# Designing a minibinder for a BlaI/MecI/CopY family regulator

A binder at this site must fit a helical surface where leucines and phenylalanines lie among charged and polar side chains. The chemical problem is how to cover oily groups without leaving polar ones short of partners. The target is a BlaI/MecI/CopY family transcriptional regulator from Bacillota.

Target sequence: MEQYKLGEMEQKFADLIWLHAPIPSGELVKLCAKELSWKKSTTYTMLKRLCDRGIFENYKGRVTALMSREDFTAAQGEQFLSETFGGSLPRFFAAFTRRNKLSAKEINELQQLIDQHKEE

Starting 63-residue minibinder: SSEKMLELIEELEEKAKKKFKESGNKVYLQFQIIIVLFKILYRKGKATEETYEILLQFRKILN

In silico complex, binder last:
């Protein structure tokens, strides 16, 4: 799913919006012309893309964030780990330990991190 | 190179810990666990170019 995958320039653009939102779209155009050397049409095309993905909203020329930068980063992380490791970190871990003999020190290091992962 | 991979691993370990401390989101503990597993591969001489490419993608997310 491409909802949380941003190219380098899309990321820079999103970061500008998070820093300045809520912001009138005309002011965002001026900001992107200054900071990214973008034409007005480029700014509106990219804004529409990110709005279509549910990250930002442009309502009557007022641009707001629908999710915080931190929530977006966490969602990116969740999506990437799911796609890269098949949505099953325990299965990846089990396969890893079958192929790679771990020392007692290495096992202890991993157990401490796993214990931090548990809420109870 | 081997030096580049170790430096990247250490950078990402610190970044994932910081992100967890700041947000409390458990996804960053998952990143920490995977980074430790990749560090173990590095120590055993089993880290590959694919390992490095995955770490670069981690950096884009954790940056």
């Amino acid at each position: 799913m491409e909802q949380y995958k941003l190219g380098e320039m899309e990321q820079k653009f999103a970061d500008l919006i998070w820093l300045h939102a809520p912001i009138p779209s005309g002011e965002l155009v001026k900001l992107c012309a200054k900071e990214l050397s973008w034409k007005k049409s480029t700014t509106y095309t990219m804004l529409k893309r990110l709005c279509d993905r549910g990250i930002f909203e442009n309502y009557k020329g007022r641009v707001t964030a629908l999710m915080s930068r931190e929530d977006f980063t966490a969602a990116q992380g969740e999506q990437f780990l799911s796609e890269t490791f098949g949505g099953s970190l325990p299965r990846f871990f089990a396969a890893f330990t079958r192929r790679n003999k771990l020392s007692a020190k290495e096992i202890n290091e991993l157990q401490q991190l796993i214990d931090q992962h548990k809420e109870e | 190179s081997s030096e580049k991979m170790l430096e990247l691993i250490e950078e990402l370990e610190e970044k994932a810990k910081k992100k967890f401390k700041e947000s409390g989101n458990k996804v960053y503990l998952q990143f920490q666990i995977i980074i430790v597993l990749f560090k173990i591969l590095y120590r055993k001489g089993k880290a590959t170019e694919e390992t490095y490419e995955i770490l670069l993608q981690f950096r884009k997310i954790l940056n």

Helix 2 of the binder runs along the site, with helix 3 beside target F80. All structures and outcomes here are computed estimates, and no experiment supports them. Each variant is compared with the parent sequence, the best design up to that point. Substitutions are always in the binder, and residues numbered above 63 belong to the target.

## Q32N, L41D and K44R

Problem: On helix 2, Q32 touches target L113, L41 touches F96, and K44 bonds to E106 and the K101 backbone. What do Q32N, L41D and K44R do together?

Solution: They are predicted to be tolerated, with no clear gain, so the parent sequence stays. N32 and R44 keep the old contacts, while D41 still meets F96 and adds a salt bridge to R99 and a hydrogen bond to N100. These bonds may only repay the cost of stripping water from aspartate.

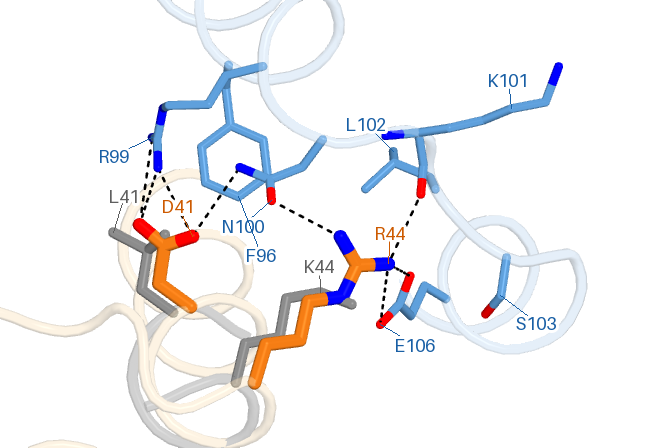
K44R and L41D near target F96, R99, N100 and E106, with old side chains gray, new ones orange and target residues blue. Only one of the repeated predictions is pictured each time, with dashes for its possible hydrogen bonds; some don't hold up in repeat predictions, and the text doesn't count them.

## I34T, V36L and K46W

Problem: On helix 2, I34 lies against target L81, F85 and L89, and V36 against E109 and L110. Loop residue K46 hydrogen-bonds to N100. How do I34T, V36L and K46W fare?

Solution: The variant is expected to be a much weaker binder and is dropped. L36 adds L113, but T34 keeps only F85, and W46 merely grazes R99 and N100. Lost nonpolar packing and the missing hydrogen bond are both plausible causes.

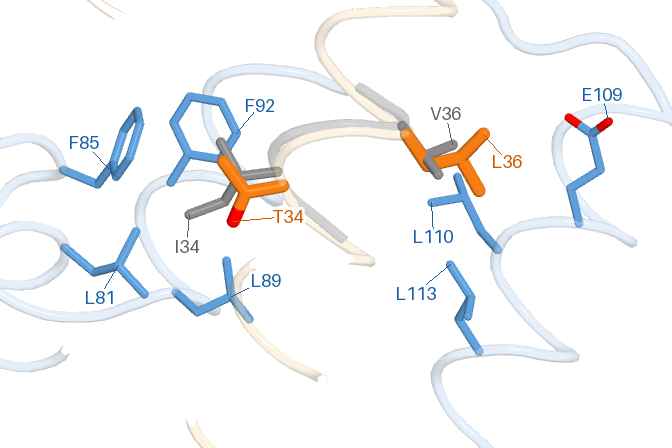
V36L and I34T with target L81, F85, L89, L110 and L113.

## L41Y and K44E

Problem: L41 rests on target F96, while K44 pairs with E106 and hydrogen-bonds to the K101 backbone. What follows from L41Y with K44E?

Solution: The predicted effect is negative, and neither is kept. Y41 still touches F96, but E44 loses both bonds and only brushes N100 and K101. Reversing the charge near acidic E106 is the likelier cause, though tyrosine may contribute.

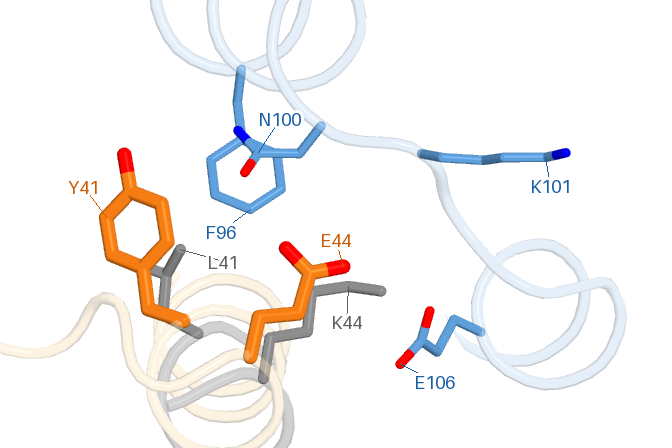
L41Y and K44E with target F96, N100, K101 and E106.

## S23I, F31M and V36M

Problem: S23 on helix 1 has no lasting target contact. On helix 2, F31 meets target G77 and L81, and V36 meets E109 and L110. What comes of S23I, F31M and V36M?

Solution: The variant is predicted to bind more tightly and becomes the parent sequence. I23 reaches E70, M31 retains G77 and L81, and M36 extends its contacts to L113. Broader packing probably helps, but no single substitution can take the credit.

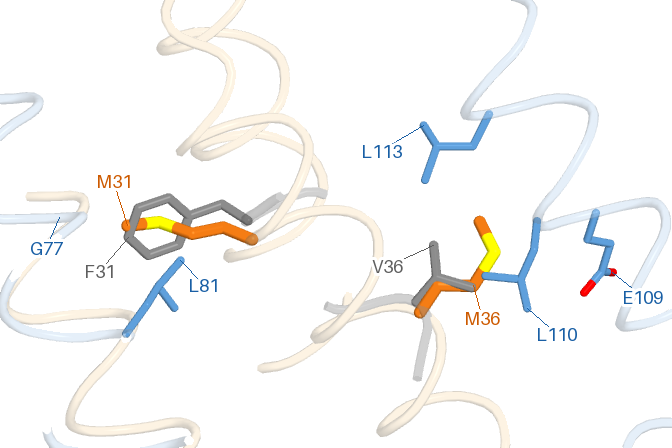
V36M and F31M with target G77, L81, E109, L110 and L113.

## L29E and L37K

Problem: On helix 2, L29 lies against target L113 and H117, and L37 sits among F92, F93, F96 and L110. What is the effect of L29E and L37K?

Solution: The pair is predicted to be severely damaging and is discarded. No reliable bound arrangement emerges, so new contacts cannot be described. Burying charges against largely nonpolar surfaces is probably too costly.

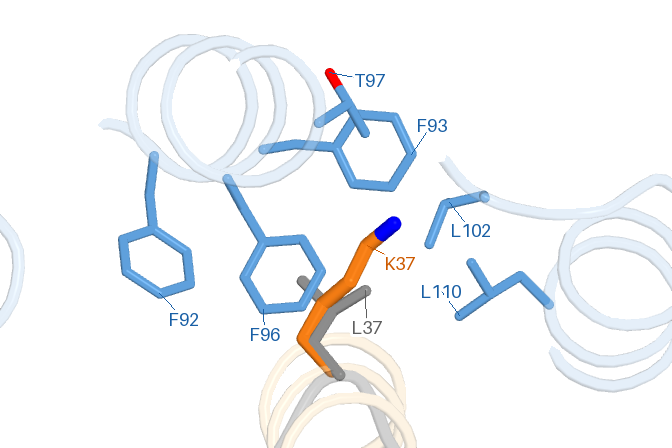
L37K, laid onto the parent's pose, with target F92, F93, F96 and L110.

## L41M

Problem: In this parent sequence, L41 contacts target F96 and N100. How does L41M compare?

Solution: It is predicted to be tolerated, changing little, and is not adopted. M41 keeps F96 but not N100, suggesting that a flexible nonpolar side chain of similar size serves about as well.

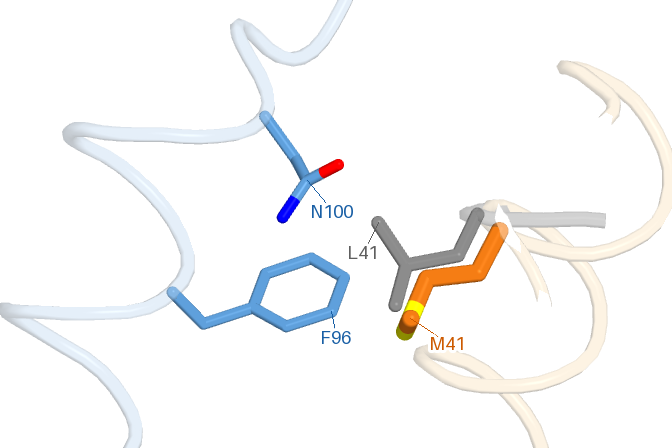
L41M with target F96 and N100.

## L29Q

Problem: L29 sits against target L113 and H117. What happens with L29Q alone?

Solution: The variant is predicted to bind far more weakly and is set aside. It cannot be placed on the target with confidence. Glutamine is uncharged, so polarity or the loss of leucine's shape may explain this result and contribute to the earlier one with glutamate.

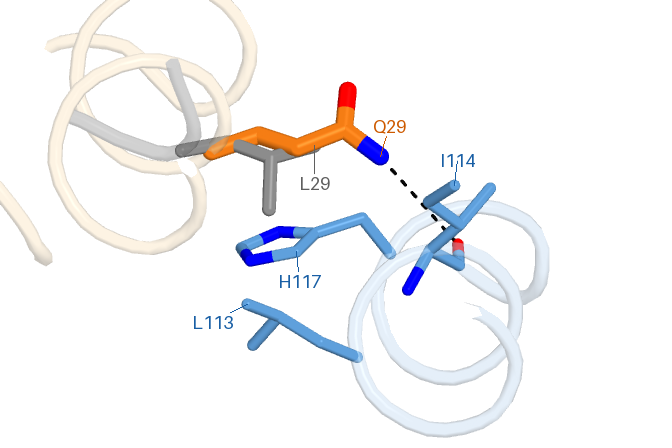
L29Q with target L113, I114 and H117.

## F20T, Q32L and R43L

Problem: F20 on helix 1 touches target H117. On helix 2, Q32 touches L113 and R43 forms a salt bridge with E109. Where do F20T, Q32L and R43L lead?

Solution: The variant is expected to bind about as well, and the parent sequence stands. T20 and L32 keep their partners, while L43 and the unchanged M36 lose touch with E109. The salt bridge may be dispensable, or another substitution may offset its loss.

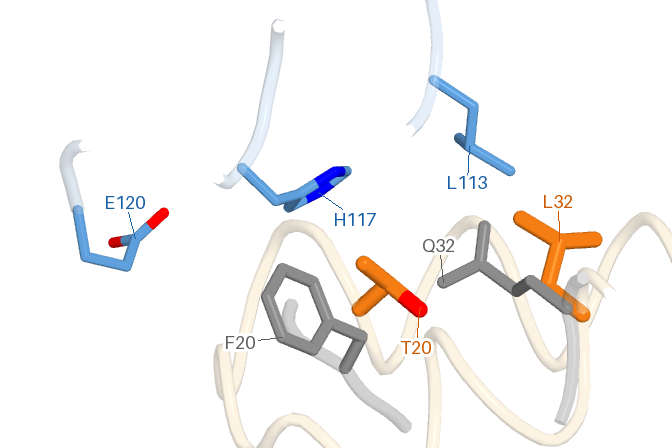
Q32L and F20T with target L113, H117 and E120.

## F38V

Problem: F38 on helix 2 leans against target F85. What does F38V do?

Solution: It is predicted to be damaging, so F38 remains. V38 makes no consistent target contact. Valine is probably too short to reach F85, and its branching near the backbone also suits helices less well.

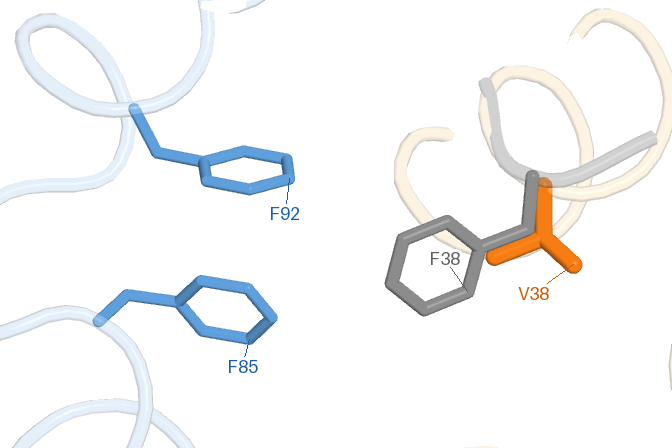
F38V with target F85 and F92.

## Y28L and I34M

Problem: Y28, early in helix 2, contacts target A74, while I34 contacts F85 and L89. How does the design respond to Y28L and I34M?

Solution: The predicted effect is strongly negative, and both are dropped. M34 adds F92, but L28 loses hold of the target, and binder V27, L29 and M31 slip from A74, L113 and G77 respectively. This end of the helix may need a ring to seat it, although M34 could also disturb the fit.

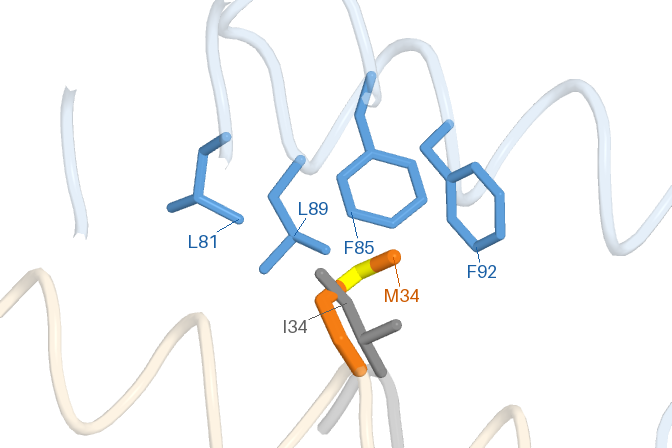
I34M with target L81, F85, L89 and F92.

## K44R

Problem: K44, at the end of helix 2, forms a salt bridge with target E106. What does K44R do by itself?

Solution: It is predicted to be advantageous and enters the parent sequence. R44 keeps the bridge and restores the starting design's hydrogen bond to the K101 backbone. Arginine's broad guanidinium group probably serves both partners more easily. In the first variant, the accompanying substitutions or the different parent may have masked this benefit.

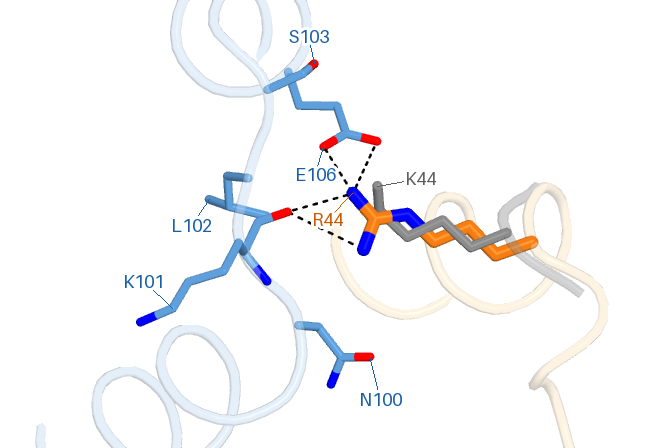
K44R with target K101, L102, S103 and E106.

## K17R and Y28F

Problem: K17 on helix 1 has no regular target partner, and Y28 only skims target T73 and A74. What results from K17R with Y28F?

Solution: This variant is expected to be a stronger binder, and both substitutions carry forward. F28 settles against T73 and A74, and binder N25 gains a hydrogen bond to E78, though F38 leaves F85. R17 still has no partner, so a better fit without the tyrosine hydroxyl is the likelier explanation, but the two effects are not separated.

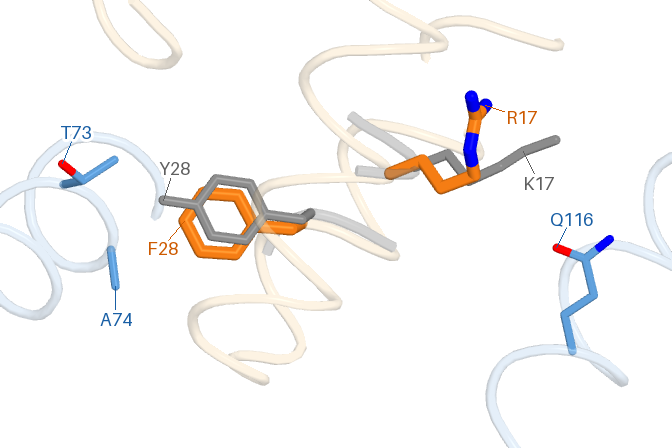
Y28F and K17R with target T73, A74 and Q116.

## F28L and L41F

Problem: F28 covers target T73 and A74, and L41 meets F96. How do F28L and L41F change things?

Solution: The variant is predicted to bind much more weakly and is not kept. F41 adds N100, but L28 disengages, binder N25 loses its bond to E78, and V27 loses A74 and L81. Both variants with L28 loosen this region, which suggests that the ring matters, though neither tests it alone.

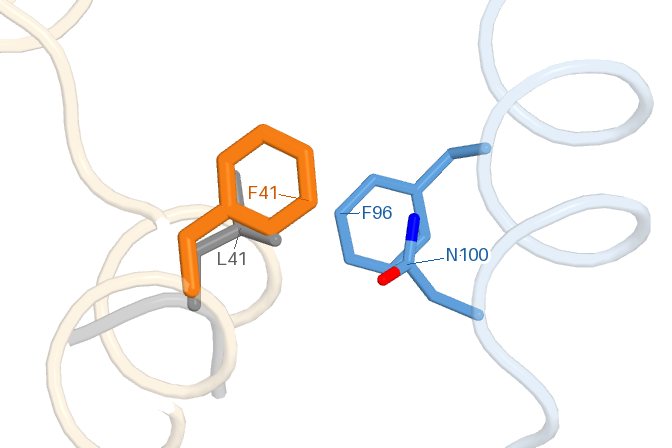
L41F with target F96 and N100.

## F20M, I23A and F58P

Problem: On helix 1, F20 touches target H117 and I23 touches E70. F58 on helix 3 meets F80 and L81. What do F20M, I23A and F58P bring?

Solution: They are predicted to be highly damaging and are rejected. The variant has no dependable modelled position on the target. Proline probably distorts helix 3 while removing an aromatic contact, and the helix 1 substitutions may add to the loss.

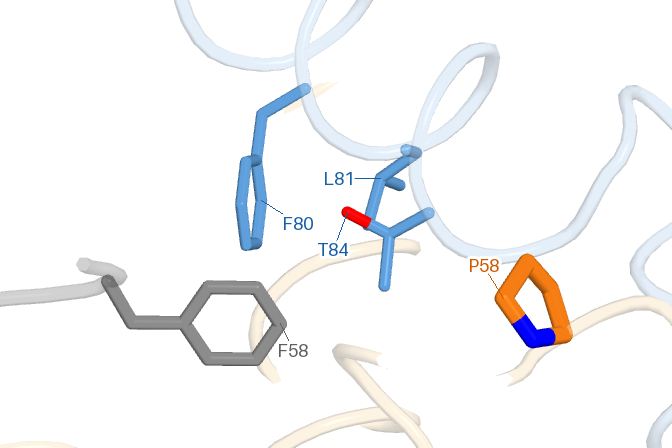
F58P, laid onto the parent's pose, with target F80, L81 and T84.

## I40N

Problem: I40 on helix 2 lies against target E106. What is the outcome of I40N?

Solution: The variant is expected to be a weaker binder, so I40 stays. N40 touches F96 and E106 and hydrogen-bonds to the latter. Elsewhere, binder L37 gains F92 and I34 loses L81. The contacts alone do not explain the decline, but partly burying an amide may cost more than its bond returns.

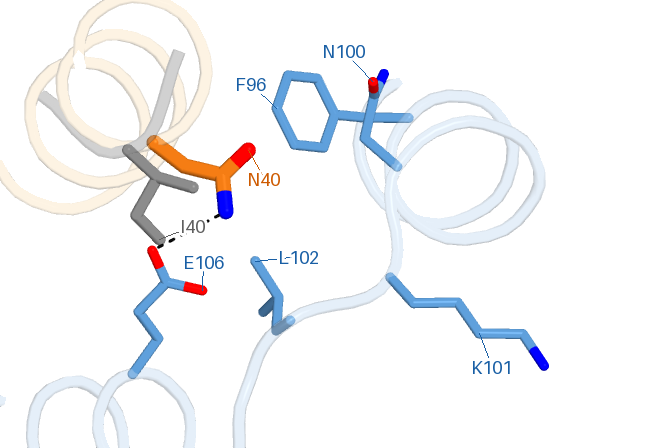
I40N with target F96, L102 and E106.

## Q32V and F58I

Problem: Q32 touches target L113 and hydrogen-bonds to H117, while F58 rests on F80 and L81. How do Q32V and F58I perform?

Solution: The predicted effect is negative, leaving the parent sequence unchanged. V32 keeps L113 without the hydrogen bond, and I58 keeps only F80. Binder N25, I34 and M36 also lose contacts. Shorter reach or poorer helix formation could be responsible at either position.

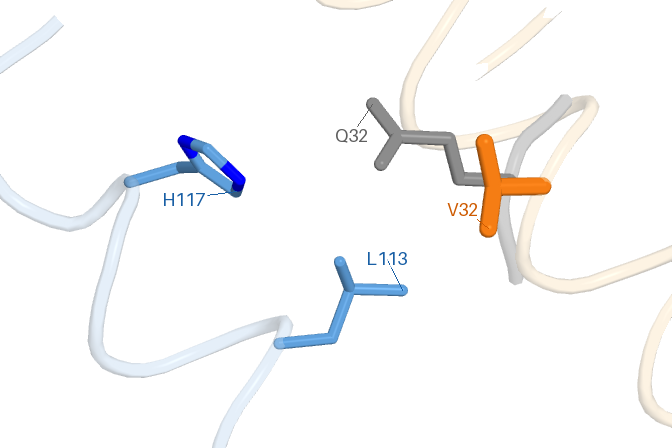
Q32V with target L113 and H117.

## The resulting design

The best design overall is the K17R and Y28F variant, which also carries S23I, F31M, V36M and K44R. It is predicted to bind far more tightly than the starting design, through a confidently modelled interface.

Final sequence: SSEKMLELIEELEEKARKKFKEIGNKVFLQMQIIIMLFKILYRRGKATEETYEILLQFRKILN

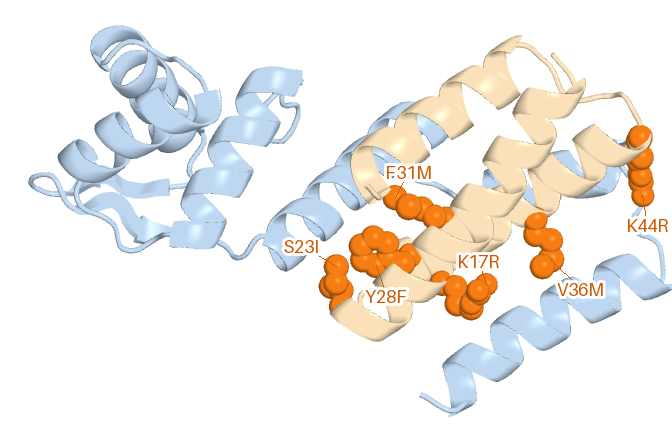
The final complex, with the target pale blue, the binder pale orange and side chains that differ from the start as orange spheres.

## What this target wants from a binder

The predictions favor a largely nonpolar face along helix 2, with L29 against target H117, I34 against L81, F85 and L89, and L37 against F93 and F96. They also favor aromatic rings at binder position 28, over T73 and A74, and position 58, over F80 and L81. Phenylalanine is preferred to valine at 38, although its F85 contact is absent from the final model. I23, M31 and M36 are favored as a group.

At the polar end of the site, the preferred residue at 44 is arginine, linking target E106 and the K101 backbone. Position 41 accepts leucine or methionine, and positions 20, 32 and 43 show some latitude.

The predictions argue against glutamine at 29 and asparagine at 40, even though the latter makes a new hydrogen bond. Less certainly, because these substitutions come in combinations, they argue against a charge at 37, an acid at 44, leucine at 28, threonine or methionine at 34, and proline or isoleucine at 58.